An isoleucine near the end of a helix sits at the heart of this site on a Streptomycetaceae 5-carboxymethyl-2-hydroxymuconate isomerase, offering a binder both a greasy side chain and a backbone open to hydrogen bonding. Our binder is a nanobody. Nothing here is measured: the structures are predictions, and every binding outcome is inferred from them.

The target: MPHLTVEYSANTAGSFDPRSLAEDLHQAVVTIAGGRAGGCKTRFVRQDEVYIADGSPHYAMVHLEIALLSGRTAETKRALSAAAIDLLRRHVAPMPRFEVQCSVDIRDLDGDAYARHDEPRTEQ

The starting nanobody: DVQLVESGGGLVQPGGSLRLSCAASGRIDSNYWMGWFRQAPGKEREFIGAINWALRIAYYAVSEKGRFTISRDNSKNTLYLQMNSLRPEDTAVYYCAAFPSIEGLQKSGEGIYWGQGTLVTVSS

Computed backbone of the complex, before any changes:
């Protein structure tokens, strides 16, 4: 069950559409790593206080972590991080007064220790 | 049913260029990858790269050094491989393929459609 976390500095807020980005990220996970889009969960975490490099206010960051159940090949993880960084680049609008630093990390979830429970929707 | 037919192979001198085409018949899901492989005599089939039209992402094998470019013309349902600065080591049968995920290529190979191949010979 892929878990995606987009952590971003406050000065990038509004530079991308979270819904549009999540849709593309979920599709990338499915077409690269396999599985079902219905298992993907993306959360967006705004960071109001950051210190990047020497602390200059022109620095900005967008960091994506993708956690997958273990067992994917190194090539699959490389393909996913390459696709994800390209999606971040395309979604974040140009901000010429900032140096926007984007990064992606792929992590394994221990399948033997991972647990989930879904409570079904019973009313429309 | 999906059929893939490669064309454009032939004899080319070292340093030359060649463009291969892959015509697809039948319906291919826009979330499929379409890509190129090659097999030199006595060697295993080697992935070159692929493009995912829905995500508008191209992915190339790590060994690829930027001499080859993959493109797709959805109006003609055609995939291209542009090969520049050709060397004798590029002599191989080149195959077009359509597949649902990168992970699937690395493991089972199920769900892959293959073309028949087109021979490229780089020689004086």
């Amino acid at each position: 069950m892929p878990h995606l976390t987009v952590e971003y500095s406050a000065n990038t807020a509004g530079s991308f559409d979270p819904r549009s980005l999540a849709e593309d990220l979920h599709q990338a996970v499915v077409t690269i790593a396999g599985g079902r889009a219905g298992g993907c969960k993306t959360r967006f975490v705004r960071q109001d206080e950051v210190y990047i490099a020497d602390g200059s206010p022109h620095y900005a960051m967008v960091h994506l972590e993708i956690a997958l159940l273990s067992g994917r090949t190194a090539e699959t993880k490389r393909a996913l991080s390459a696709a994800a960084i390209d999606l971040l680049r395309r979604h974040v609008a140009p901000m010429p007064r900032f140096e926007v630093q984007c990064s992606v990390d792929i992590r394994d979830l221990d399948g033997d220790a991972y647990a989930r429970h879904d409570e079904p929707r019973t009313e429309q | 049913d999906v059929q893939l037919v490669e064309s454009g192979g032939g004899l080319v001198q070292p340093g030359g260029s060649l463009r291969l085409s892959c015509a697809a018949s039948g319906r291919i899901d826009s979330n499929y990858w379409m890509g190129w492989f090659r097999q030199a005599p006595g060697k295993e089939r080697e992935f070159i790269g692929a493009i995912n039209w829905a995500l508008r992402i191209a992915y190339y094998a790590v060994s690829e050094k930027g001499r080859f470019t993959i493109s797709r013309d959805n109006s003609k349902n055609t995939l291209y491989l542009q090969m520049n600065s050709l060397r004798p080591e590029d002599t191989a049968v080149y195959y077009c393929a359509a597949f649902p995920s990168i992970e699937g290529l690395q493991k089972s190979g199920e769900g892959i459609y293959w073309g028949q191949g087109t021979l490229v010979t780089v020689s004086s």

Numbering runs sequentially along each chain, without an antibody scheme. That isoleucine is target Ile32. The nanobody's Trp33 in CDR1 and Ile102 in CDR3 rest against it and hydrogen bond to the backbone of target Thr31, while CDR3's Glu103 pairs backbone to backbone with Ile32. In CDR2, Leu55 lies along the same helix, and Ile57 and Tyr59 meet a second one, which carries target Glu75 through Arg90. All mutations are in the nanobody.

With N31T/I57F, predicted affinity increases greatly. In CDR1, threonine gives up the asparagine's hydrogen bond to target Gln27 and only grazes the surface. In CDR2, Ile57 touches target Ala83 and Leu87, whereas Phe57 spreads over Ala82, Ala83 and Asp86. Two small alanines plausibly leave room for a broad ring, though the mutations cannot be credited separately. Both carry forward in the best design so far.

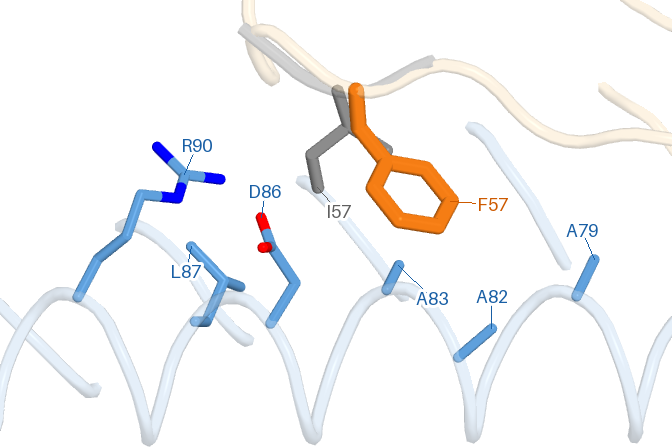
I57F near target Ala82, Ala83 and Asp86, with the old side chain gray, the new one orange and target residues blue. Throughout, dashed lines are the polar contacts of just the one model drawn; the text goes by what most predictions agree on, which may be fewer bonds.

N52L/F57I is predicted to bind far more weakly. It replaces CDR2's Asn52, which just brushes target Thr31, and removes the ring from the alanine patch. The mutant has no reliable docked position, so there are no new contacts to explain the loss.

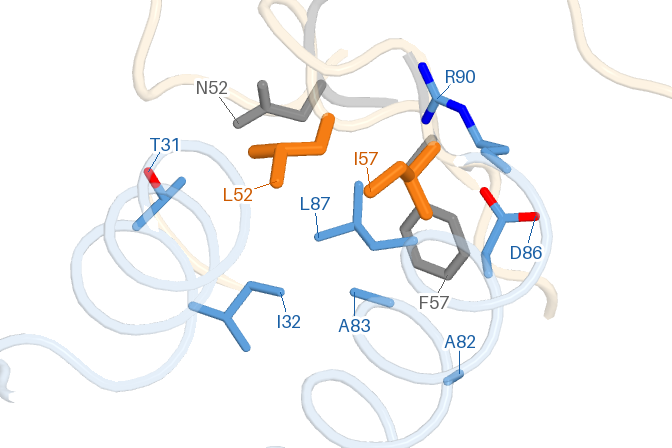
N52L/F57I with target Thr31, Ile32, Ala83 and Asp86.

Predicted affinity decreases sharply for F57I/K107R. In CDR3, Arg107 keeps the lysine's hydrogen bond to the backbone of target Gly71, but Ile57 reaches only target Ala83. Hydrogen bonds from binder Ile102 to target Ile32 and binder Glu103 to target Thr73, both present in the best design so far, also disappear. Reduced coverage of the helix looks the likelier cause.

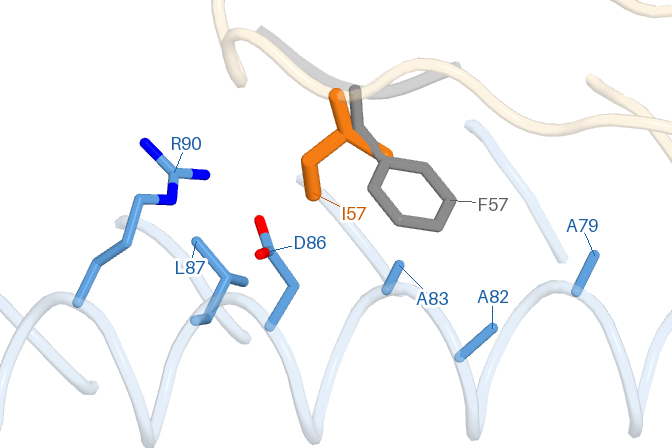
F57I beside target Ala82, Ala83 and Asp86.

F57A/I102L is expected to hurt badly. Alanine leaves just a methyl group in place of the ring, and leucine reshapes the side chain that meets target Ile32. Either could loosen the fit, but the modelled complex is too uncertain to tell.

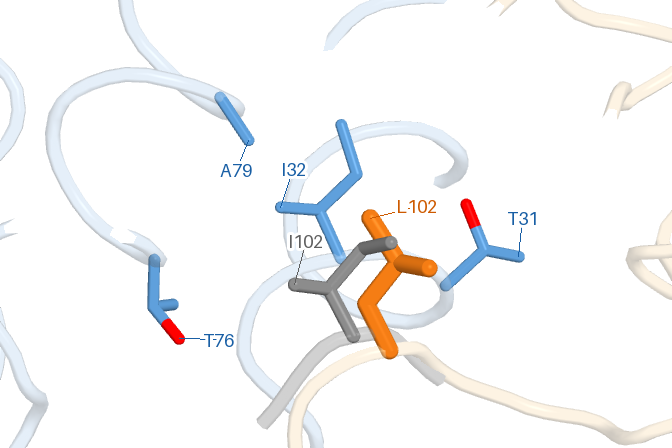
I102L with target Thr31, Ile32, Thr76 and Ala79.

The Y59A/S101I mutant is predicted to bind more weakly. Tyr59 normally hydrogen bonds to target Glu75 and Arg78, while CDR3's Ser101 sits against target Thr31. The mutant docks differently, with Ala59 by target Ser15 and Ile101 against target Arg89 and Arg90, suggesting that one or both original residues help set the orientation.

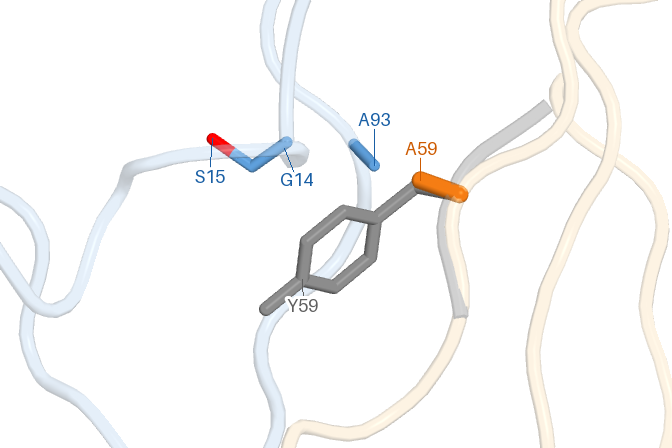
Y59A near target Gly14, Ser15 and Ala93, with the old binder laid onto the new pose.

For P100Q/S101K, predicted affinity decreases. Pro100 and Ser101 both lie by target Thr31, the proline only lightly, and neither replacement holds a lasting contact. Binder Leu55 gains contact with that threonine, but Trp33 and Ile102 lose their hydrogen bonds to the target backbone. Longer side chains, or the loss of proline's rigidity, may unseat CDR3.

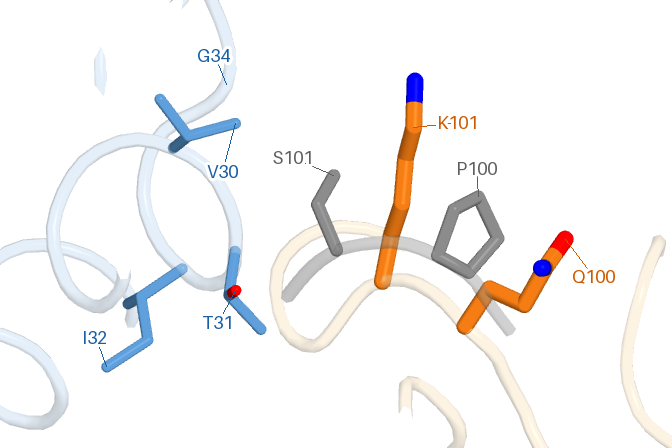
P100Q/S101K beside target Val30, Thr31, Ile32 and Gly34.

F57E/S101T brings a steep decrease in predicted affinity. No dependable pose emerges, leaving only chemical reasoning: glutamate would put a negative charge by the target's alanines and acidic Asp86, while threonine adds bulk beside target Thr31.

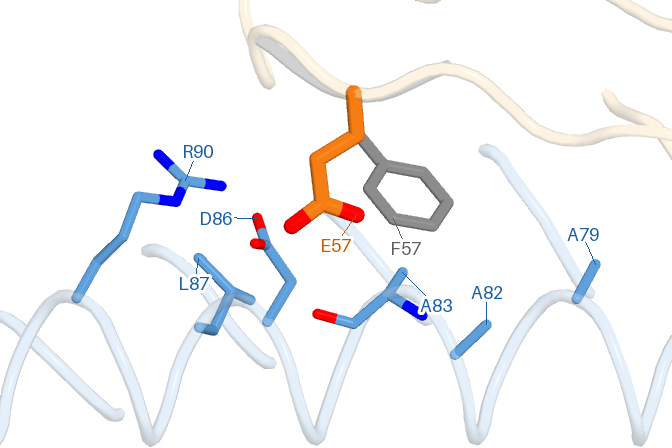
F57E near target Ala82, Ala83 and Asp86, with the mutant laid onto the earlier design's pose.

Much weaker binding is predicted for F57I/Q106D. Besides removing the ring, it puts an acid in CDR3 where Gln106 touches target Glu75. Charge repulsion could compound the lost packing, although the mutant cannot be placed well enough to check.

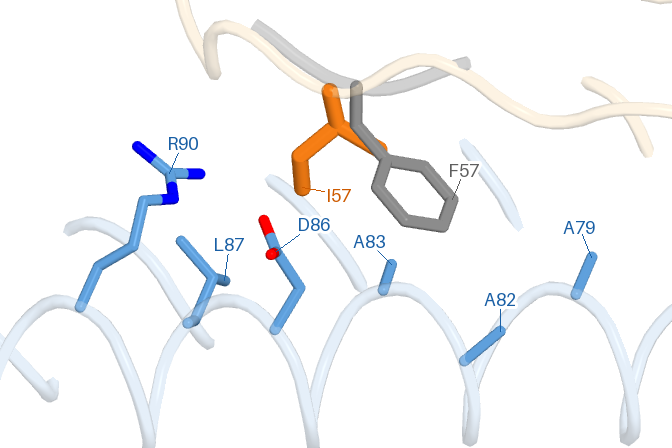
F57I facing target Ala82, Ala83, Asp86 and Leu87.

Y59A on its own is expected to hurt. Tyrosine supplies hydrogen bonds to target Glu75 and Arg78 and lies against both, as well as Ala79; alanine keeps none of this. The bonds from binder Ile102 to target Ile32 and binder Glu103 to target Thr73 also go. The tyrosine therefore matters in its own right, probably because it combines reach with polar contacts.

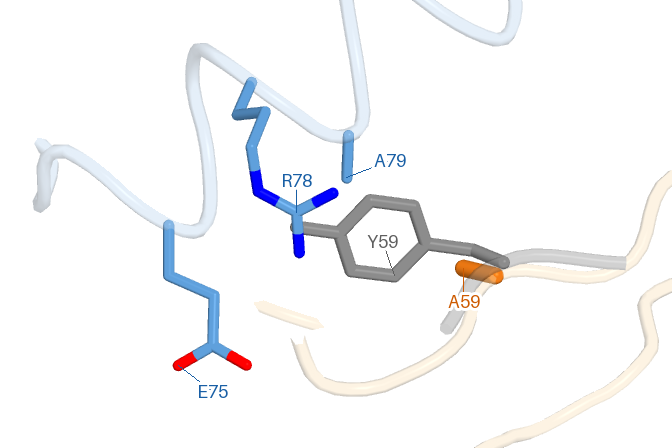
Y59A with target Glu75, Arg78 and Ala79.

With N52I/F57L, predicted affinity decreases greatly. A hydrophobic residue replaces the asparagine near target Thr31, leucine replaces the ring, and no convincing complex forms. Being greasy may not be enough at position 57, but the change at 52 could also be responsible.

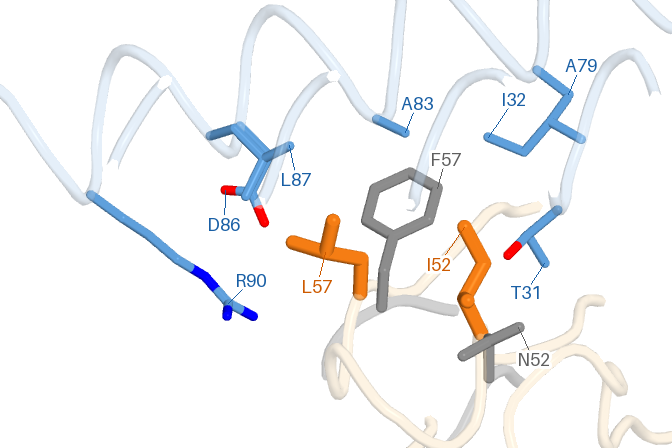
N52I/F57L near target Thr31, Ile32, Ala83 and Asp86.

A54I/Q106V is predicted to bind more weakly. In CDR2, Ile54 makes fuller contact with target Gln27 than alanine does, while Val106 touches target Thr73 instead of Glu75. Binder Arg56 also ceases to sit close to the like-charged target Arg90. Some of this sounds favorable, so the contacts do not readily explain the result.

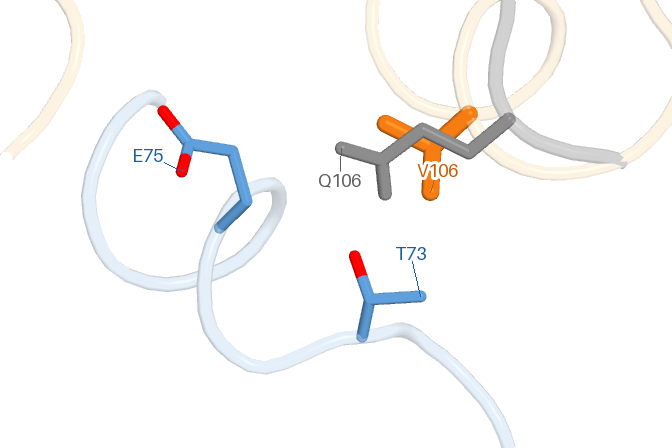
Q106V beside target Thr73 and Glu75.

F57I/E103Q is expected to hurt a great deal. Gln103 preserves most of the glutamate's contacts, including hydrogen bonds to target Ile32 and Thr76, but drops the one to Thr73's backbone. Ile57 returns to target Ala83 and Leu87, leaving Ala82 and Asp86 uncovered. Suspicion again falls on the missing ring, though the lost bond may contribute.

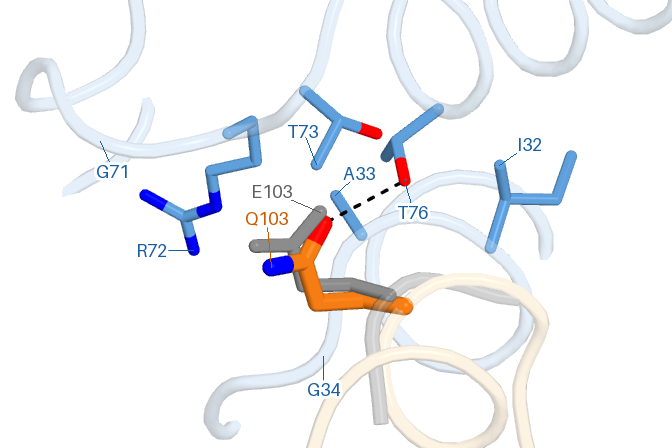
E103Q among target Ile32, Ala33, Arg72, Thr73 and Thr76.

The single mutation W33I sharply decreases predicted affinity. Tryptophan both covers target Ile32 and hydrogen bonds to the backbone of target Thr31. Isoleucine is smaller and has no side-chain donor, which probably explains why the nanobody no longer finds a well-defined position.

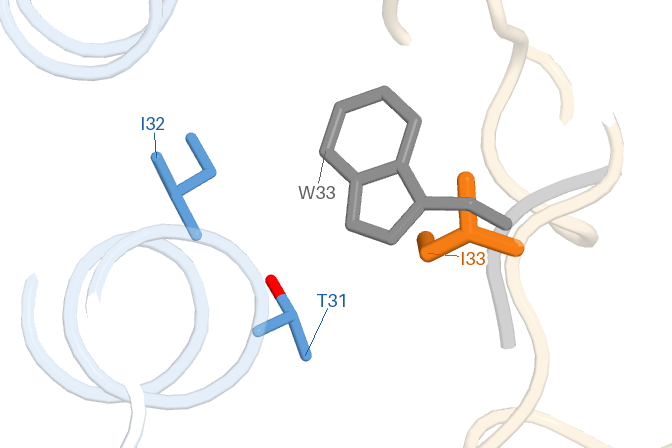
W33I by target Thr31 and Ile32, with the mutant laid onto the earlier design's pose.

S108G is predicted to bind more tightly. Neither serine nor glycine at this CDR3 position touches the target consistently, so direct contacts offer no explanation. Glycine may let the loop adopt a more comfortable backbone shape. It joins N31T/I57F in the best design so far.

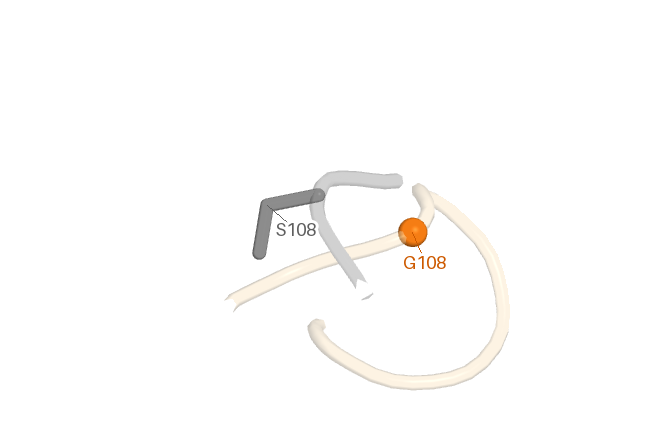
S108G, with no target residue close enough to draw.

Predicted affinity decreases with R56K/I102L. Lys56, like the arginine before it, only skims target Asp86 and Arg90. Leu102 still leans on target Ile32 and keeps its backbone bond to target Thr31, but loses the one to Ile32. Isoleucine's branching near the backbone may hold this stretch in better register, although neither mutation is tested alone.

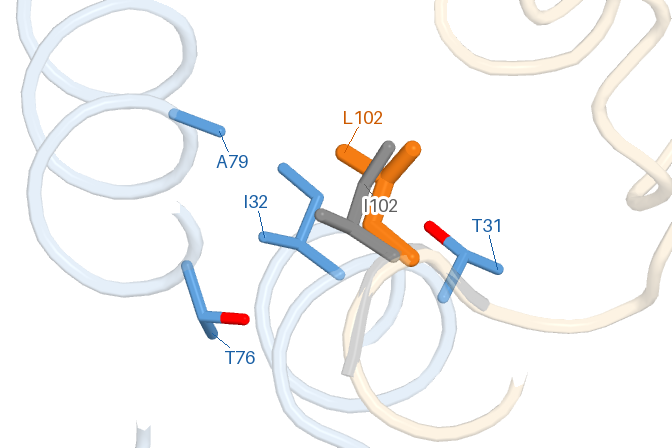
I102L beside target Thr31, Ile32, Thr76 and Ala79.

A54I alone leaves predicted affinity about the same. The larger side chain settles against target Gln27, and binder Lys107 gains contact with target Thr73, to no evident benefit. This points to Q106V as the likelier liability in A54I/Q106V, though that mutant lacks S108G. Ala54 stays.

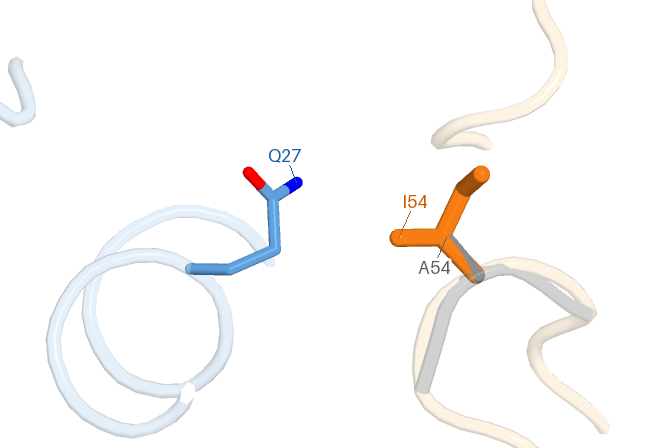
A54I next to target Gln27.

Q106L is expected to make little difference. In the best design so far, Gln106 hydrogen bonds to target Thr73 and touches both it and Glu75; leucine keeps only the Glu75 contact. Elsewhere, binder Trp33 gains contact with target Thr31, while binder Ile102 loses its backbone bond to target Ile32. These changes may offset each other, and Gln106 is retained.

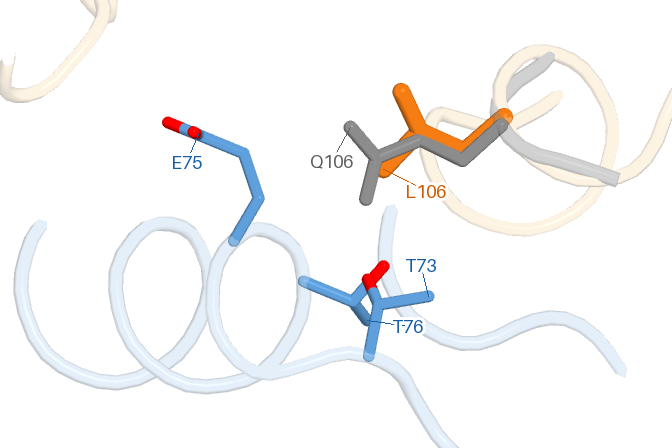
Q106L with target Thr73, Glu75 and Thr76.

The best design overall is N31T/I57F/S108G. Its interface is modelled with confidence, and it is predicted to bind far more tightly than the starting nanobody.

Its sequence: DVQLVESGGGLVQPGGSLRLSCAASGRIDSTYWMGWFRQAPGKEREFIGAINWALRFAYYAVSEKGRFTISRDNSKNTLYLQMNSLRPEDTAVYYCAAFPSIEGLQKGGEGIYWGQGTLVTVSS

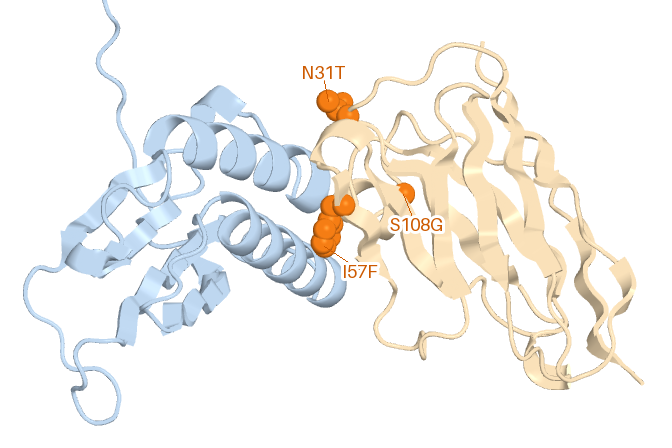
The whole final complex, target pale blue and binder pale orange, with the side chains changed by N31T/I57F/S108G as orange spheres.

The predictions favor a binder that grips both helices. At target Thr31 and Ile32, they favor tryptophan at binder position 33, for its broad ring and hydrogen bond donor, and a CDR3 that pairs with the target backbone through Ile102 and Glu103. On the second helix, they favor Tyr59 against target Glu75 and Arg78, and a flat aromatic Phe57 over target Ala82, Ala83 and Asp86. Every mutant that gives up that phenylalanine fares far worse, though each carries a second mutation. Glycine is preferred to serine at binder position 108, while 54 tolerates isoleucine and 106 tolerates leucine.

The predictions argue against shrinking the binder's aromatics at 33, 57 and 59. With less certainty, since the evidence comes from paired mutations, they also discourage larger residues at 100 and 101, leucine at 102, hydrophobic residues at 52, valine at 106, and acids facing target Glu75 or Asp86.